A phenylalanine on one of the target's helices is the landmark of this site, with several nanobody side chains gathered around it. The target is a DUF2019 domain-containing protein from Bacillaceae.

Target sequence: MDERVNKFKEIAKKRWEYLNNDDSTKGNKYYDELLSIAKDLHSENKLHELCVLLENENIGVQFESASKLLTLSIDKVVKTLETITEKKGTLPFSAKMTLRQWRAGNLKF

Starting nanobody sequence: QVQLQESGGGLVQPGGSLRLSCAASGFTFSMNAMYWVRQAPEKGLEWVSTILGDSDSEYYKDSVKGRFTVSRDNAKNTLYLQMNSLKPEDAAQYYCATGVFEFFGMKFYRGQGTQVTVSS

Structure prediction before any mutation:
């Protein structure tokens, strides 16, 4: 397993810790790091290695990995996001909105 | 750049009402979900309400359901929160917020907030 998968996991945990404590500036900086890791993995044909994180106990890790994996059109990714949407709160609503935008074709990469 | 400006906070007595507004710019307002969140002293950030883009579906924290109404005016790029039957536990700094999609994820933005105080 690429060591960047574990780094992605730890950064995703920290991102949602900061977002839940009213620090969107740091949360957005961690987003940039997560995106950079995902882009590097994708360019090396390793993005799928993030799939191990879909079953992580941390909901922020599940959300961040699933969001980056949508481009691979894997059924488990969509199911992970659907499960997250069963709760209420900022993260579950972010997952709901991500799925709606993806299904509507509005996520243009 | 994303900009969010809340207004309409103030001091009210228990049972009173306030209407908060949030002026938005720098993103496609009608396509984005908008959130109301609040923070009371010594508490973390608490989600209050959401209105989804394109569908106008509204969601509320259980403790405010039936008392608060979220709405939006897409022609004015403005989000609203009508707060009725206010209680002391509703006192907080209220923020509007949004997540803006960038590639395969979202960045989050919030305004400076507006203070709601409920006291007898």
């Amino acid at each position: 397993m690429d060591e960047r998968v574990n780094k992605f996991k730890e950064i995703a945990k920290k991102r949602w810790e900061y977002l839940n404590n009213d620090d969107s500036t740091k949360g957005n900086k961690y987003y940039d790091e997560l995106l950079s890791i995902a882009k590097d993995l994708h360019s090396e044909n390793k993005l799928h290695e993030l799939c191990v994180l879909l079953e992580n106990e941390n909901i922020g890790v599940q959300f961040e990995s699933a969001s980056k994996l949508l481009t691979l059109s894997i059924d488990k990714v969509v199911k992970t996001l659907e499960t997250i949407t069963e709760k209420k709160g900022t993260l579950p609503f972010s997952a709901k909105m991500t799925l709606r935008q993806w299904r509507a074709g509005n996520l243009k990469f | 750049q994303v900009q969010l400006q809340e207004s309409g906070g103030g001091l009210v007595q228990p049972g009173g009402s306030l209407r908060l507004s949030c002026a938005a710019s720098g993103f496609t307002f009608s396509m984005n979900a908008m959130y109301w969140v609040r923070q009371a002293p010594e508490k973390g950030l608490e989600w209050v309400s959401t209105i989804l883009g394109d569908s106008d579906s509204e969601y509320y924290k259980d403790s405010v359901k039936g008392r608060f109404t979220v709405s939006r005016d897409n022609a004015k790029n403005t989000l609203y929160l009508q707060m009725n039957s206010l209680k002391p536990e509703d006192a907080a700094q209220y923020y509007c917020a949004t997540g803006v999609f960038e590639f395969f994820g979202m960045k989050f933005y919030r305004g400076q907030g507006t203070q709601v105080t409920v006291s007898s």

All structures and outcomes here are computed, not measured, with each effect judged by comparing predicted interfaces. Residues are numbered sequentially along each chain, not by an antibody scheme.

## Threonine at 107

The binder's Lys107, in CDR3, lies against target Asn28 and Tyr31 and forms a salt bridge with Asp32. What does p.Lys107Thr do?

The modelled interface deteriorates sharply from the start, and the variant has no reliable pose. Threonine is short and neutral, so it probably cannot replace lysine's reach or charge.

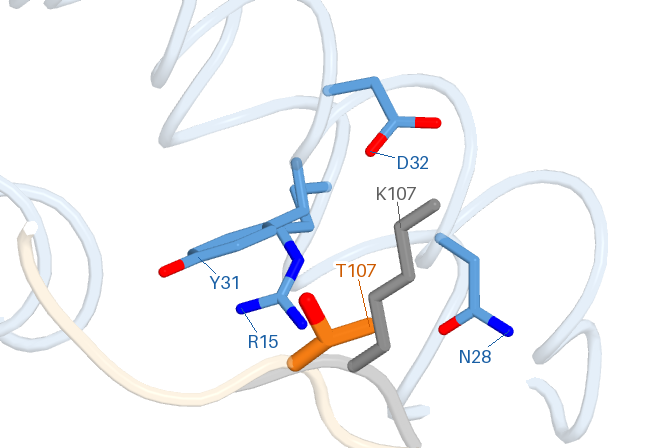
Mutation p.Lys107Thr, with the old side chain gray, the new one orange, and target Asn28, Tyr31 and Asp32 blue. Each close-up shows one of several predicted models, with close polar atoms joined by dashes; the discussion ignores those that don't recur across predictions.

## Aspartate at 108

Binder Phe108 touches target Arg15, Trp16, Leu19 and Thr90, with a backbone hydrogen bond to Asn28. How does p.Phe108Asp fare?

It is disfavored by the calculation, which cannot place the binder with confidence. A small carboxylate is likely a poor partner for tryptophan and leucine.

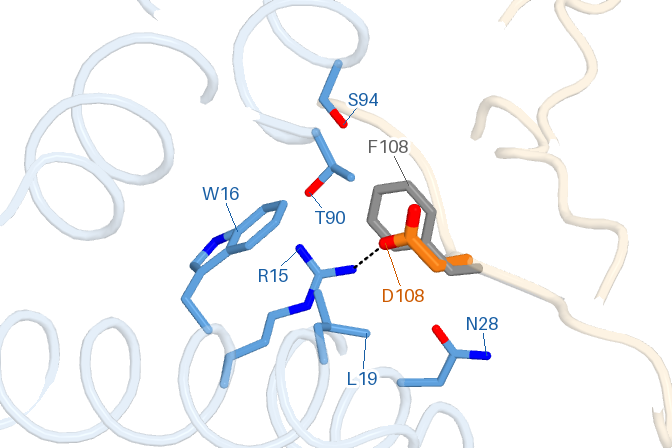
Mutation p.Phe108Asp beside target Arg15, Trp16 and Leu19.

## Glutamate at 105

Gly105 in CDR3 only grazes target Tyr31 and Lys68. What happens when p.Gly105Glu adds a side chain?

Predicted affinity falls steeply, and no dependable pose emerges. The loop may need glycine's small size or backbone freedom here.

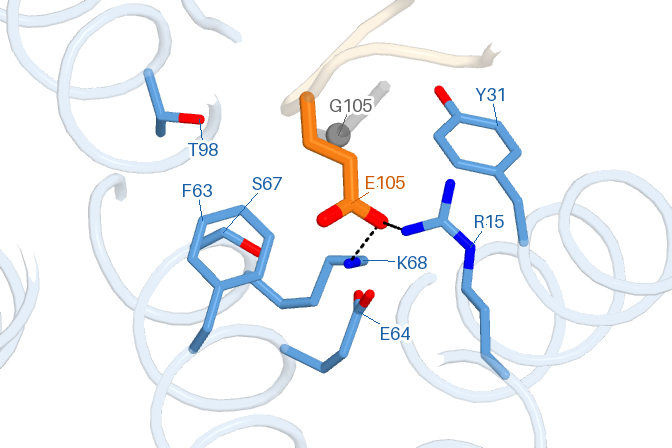
Mutation p.Gly105Glu near target Tyr31, Glu64 and Lys68.

## Tyrosine at 105

How does p.Gly105Tyr fare, putting a ring where the same glycine skims target Tyr31 and Lys68?

The modelled interface deteriorates, and the binder's placement is uncertain. Since acidic and aromatic replacements both lose ground, the difficulty may be having a sizeable side chain at all.

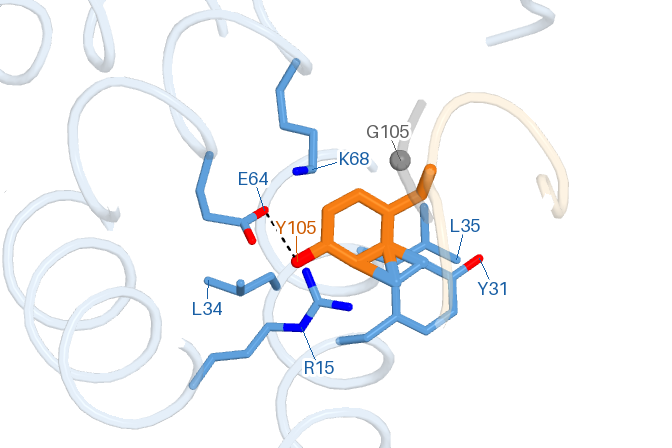
Mutation p.Gly105Tyr near target Tyr31, Leu35 and Lys68.

## Aspartate at 107

What if p.Lys107Asp reverses the charge of the binder lysine that pairs with target Asp32?

The calculation strongly disfavors it and finds no trustworthy pose. As with threonine, losing the long, positive side chain is a plausible cause, and repulsion from Asp32 may contribute.

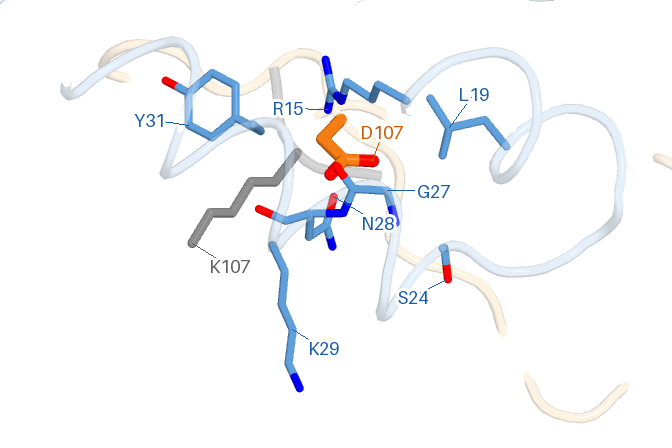
Mutation p.Lys107Asp laid onto the earlier design's pose, with target Asn28, Lys29 and Tyr31.

## Glycine at 103

Phe103 in CDR3 rests on target Leu35 and Phe109. What follows when p.Phe103Gly removes its ring?

Predicted affinity rises greatly, making this the best design so far. Gly103 merely brushes target Leu107 and Lys108, but binder Phe104 gains packing against Lys108, and Gly105 a backbone hydrogen bond to target Tyr31. Removing the ring seems to let its neighbours settle closer.

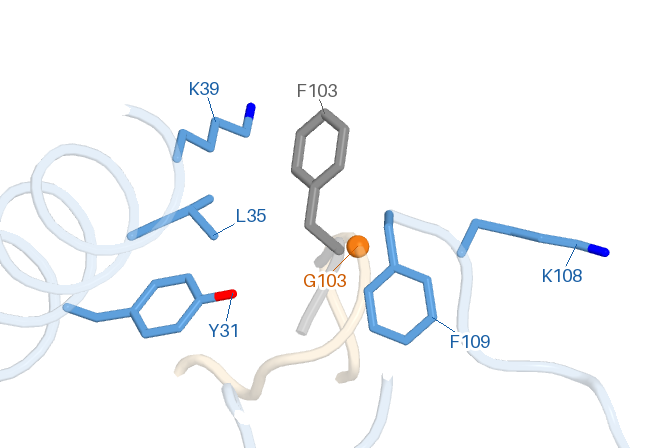
Mutation p.Phe103Gly with target Leu35, Lys108 and Phe109.

## Proline at 101

Binder Phe101 nestles among target Met97, Thr98, Gln101 and Leu107. With Gly103 carried forward, what does p.Phe101Pro do?

The modelled interface deteriorates severely, leaving no convincing pose. Proline removes the aromatic ring and constrains the CDR3 backbone, and either could be responsible.

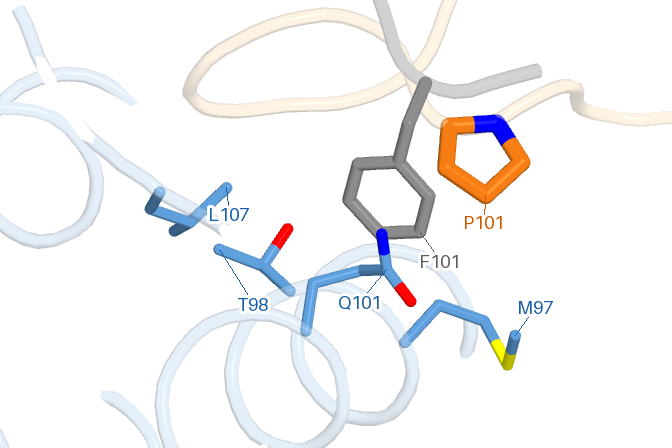
Mutation p.Phe101Pro among target Met97, Thr98, Gln101 and Leu107.

## Leucine at 109

Tyr109, at the end of CDR3, makes only glancing contact with target Asn28. Does p.Tyr109Leu matter?

Predicted affinity falls far below that of the best design so far. Leucine meets Asn28 just as lightly, while binder Phe108 loses its packing against target Arg15. The tyrosine may support the loop's shape, though its own contacts do not explain the loss.

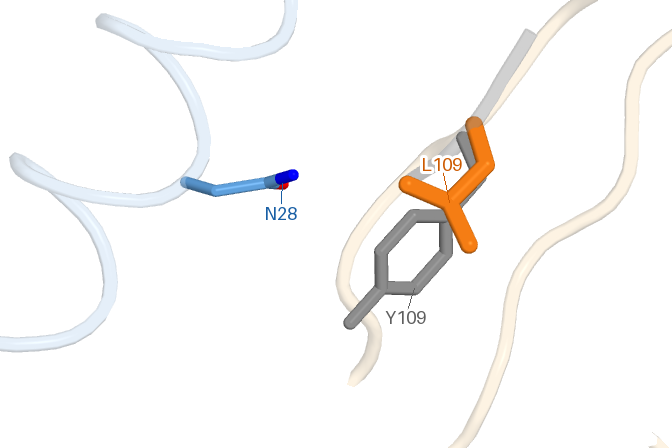
Mutation p.Tyr109Leu beside target Asn28.

## Asparagine at 54

Asp54 in CDR2 forms a salt bridge with target Arg100. What is the effect of p.Asp54Asn?

This mutation is disfavored by the calculation. Asn54 hardly engages Arg100, and because the two side chains are similar in shape, the missing charge is the likely cause.

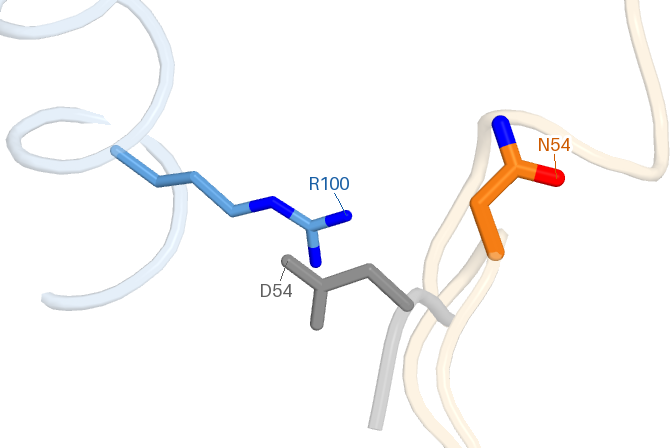
Mutation p.Asp54Asn beside target Arg100.

## Leucine at 104

Binder Phe104 now contacts target Leu35, Ser67, Lys68, Leu107, Lys108 and Phe109. How does p.Phe104Leu compare?

The modelled interface improves, and Leu104 joins Gly103 in the best design so far. Leucine trades target Leu35 for Trp102 and keeps the other partners, while binder Glu102 gains packing against target Tyr31. A branched side chain may fit this largely hydrophobic patch better than a flat ring.

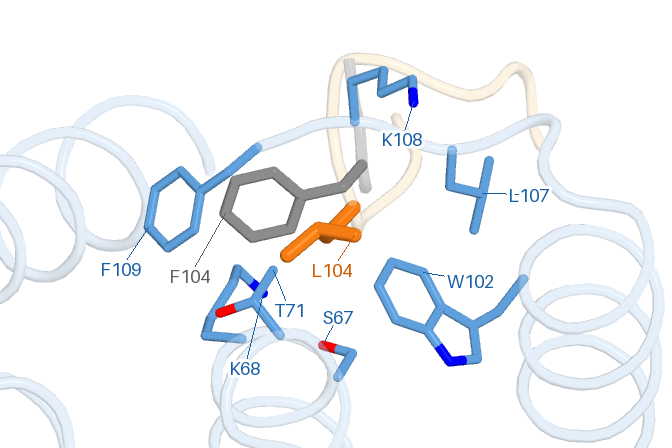
Mutation p.Phe104Leu among target Lys68, Trp102, Leu107 and Phe109.

## Tryptophan at 103

Binder Gly103 has only faint contact with target Leu107 and Lys108. What does p.Gly103Trp bring?

Predicted affinity falls. Tryptophan reaches target Leu35, Lys39 and Phe109, but binder Leu104 loses its packing against target Lys68 and Trp102, as does binder Glu102 against Tyr31. Like the original phenylalanine, a large ring here appears to make contacts at its neighbours' expense.

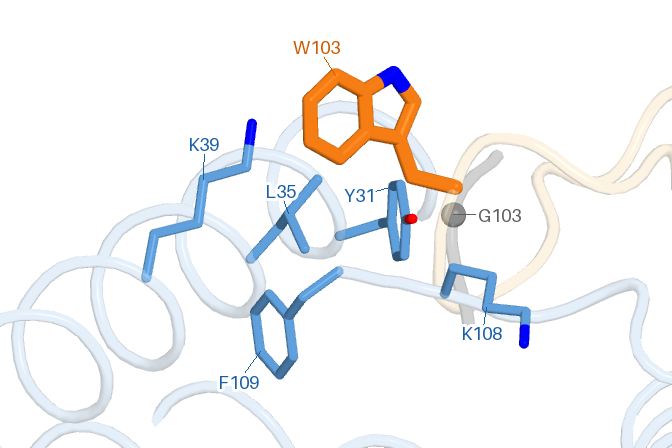
Mutation p.Gly103Trp with target Leu35, Lys39 and Phe109.

## Leucine at 101

What happens when p.Phe101Leu replaces the binder ring lying against target Met97, Thr98, Gln101 and Leu107?

The variant is heavily disfavored by the calculation. Leucine keeps only Gln101 and Leu107. Among other shifts, binder Met106 picks up target Met97, and binder Leu104 loses Trp102. Leucine is probably too small to span the patch.

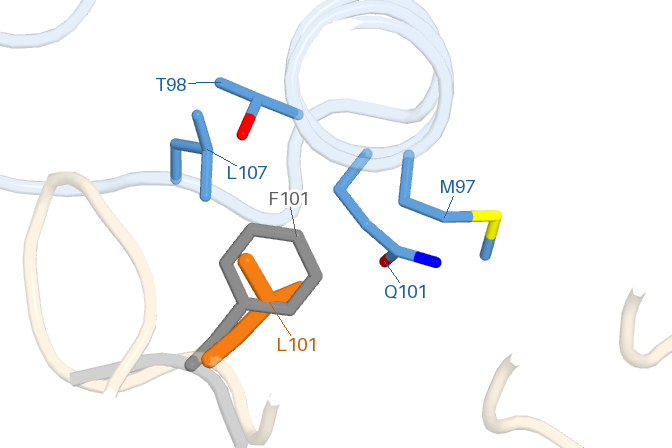
Mutation p.Phe101Leu among target Met97, Thr98, Gln101 and Leu107.

## Arginine at 99

Gly99 in CDR3 has no consistent contact with the target. What comes of p.Gly99Arg?

Predicted affinity rises, and Arg99 is carried forward with Gly103 and Leu104. It hydrogen-bonds to target Thr90, including its backbone, and to Ser94. Binder Met31 gains a backbone hydrogen bond to target Gln101, and binder Trp47 replaces Phe108 against Thr90. The new bonds likely outweigh some lost packing on target Met97 and Tyr31.

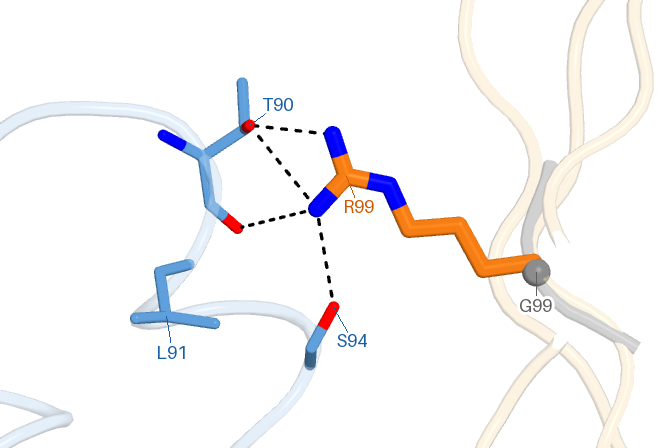
Mutation p.Gly99Arg with target Thr90, Leu91 and Ser94.

## Isoleucine at 101

Binder Phe101 still covers target Met97, Thr98, Gln101 and Leu107. How does p.Phe101Ile fare?

The modelled interface deteriorates greatly. Isoleucine retains only Gln101, and binder Leu104 again loses target Trp102, although binder Met106 gains Met97. Together with proline and leucine, this suggests that the position needs a broad ring, beyond hydrophobicity alone.

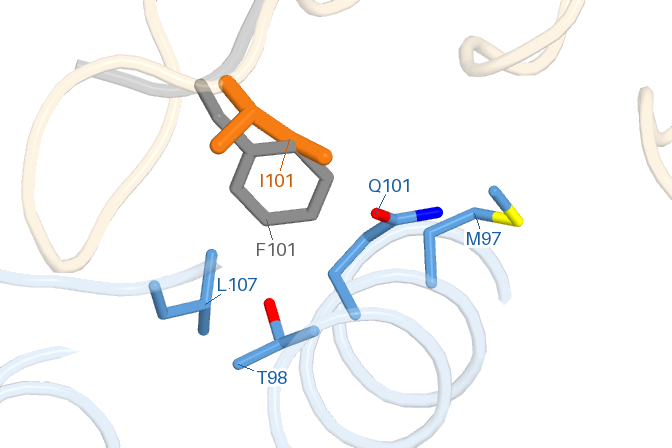
Mutation p.Phe101Ile among target Met97, Thr98, Gln101 and Leu107.

## Leucine at 50

Thr50 in CDR2 sits against the target's landmark phenylalanine, Phe93. What does p.Thr50Leu change?

Predicted affinity falls sharply. Leucine still touches Phe93 and binder Arg99 joins it, but binder Met31 and Trp47 lose target Gln101 and Thr90, respectively. The extra bulk may nudge the binder out of register.

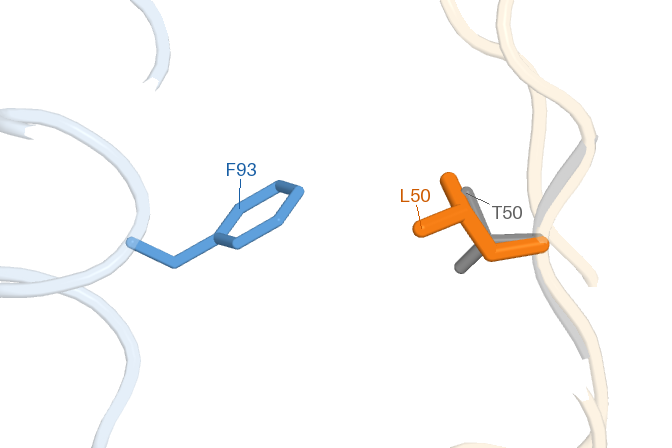
Mutation p.Thr50Leu beside target Phe93, with the old binder laid onto the new pose.

## Arginine at 108

Binder Phe108 now leans on target Trp16 and Leu19, keeping its backbone hydrogen bond to Asn28. What is the result of p.Phe108Arg?

The calculation strongly disfavors it. Arginine keeps Leu19 and Asn28 and hydrogen-bonds to target Thr90, but gives up Trp16. Despite some gains elsewhere, binder Met31 and Tyr35 lose target Gln101 and Phe93, respectively. With aspartate also disfavored, this patch seems to prefer a nonpolar ring to either charge.

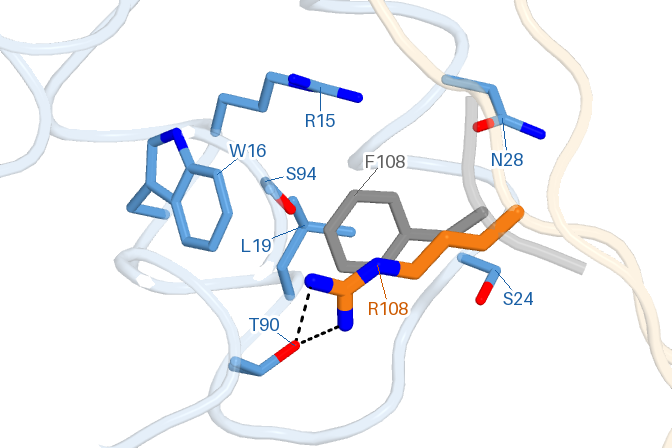
Mutation p.Phe108Arg with target Trp16, Leu19, Asn28 and Thr90.

## What this target wants

The best design overall combines p.Gly99Arg, p.Phe103Gly and p.Phe104Leu. Its interface is modelled with confidence, and its predicted affinity is far above that of the start.

Its sequence: QVQLQESGGGLVQPGGSLRLSCAASGFTFSMNAMYWVRQAPEKGLEWVSTILGDSDSEYYKDSVKGRFTVSRDNAKNTLYLQMNSLKPEDAAQYYCATRVFEGLGMKFYRGQGTQVTVSS

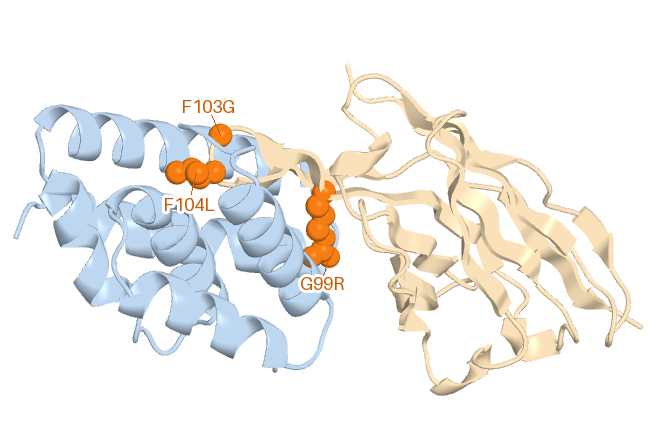
The whole final complex, with the target pale blue, the binder pale orange and the side chains that differ from the start as orange spheres.

The predictions favor a binder whose CDR3 supplies hydrophobic anchors: phenylalanine at 101 against target Met97 and Leu107, leucine at 104 against target Trp102 and Phe109, and phenylalanine at 108 against target Trp16 and Leu19. They also favor matched polar partners, with binder Lys107 facing target Asp32 and binder Arg99 reaching target Thr90 and Ser94. Aspartate is preferred to asparagine at binder position 54, although its salt bridge is not evident in the final model.

Around these contacts, the predictions favor glycine at binder positions 103 and 105, tyrosine at 109, and a compact threonine at 50, which meets target Phe93 alongside binder Tyr35, Trp47, Leu52 and Tyr59. They argue against bulk at 50, 103 or 105, losing the rings at 101, 108 or 109, and removing the positive charge at 107.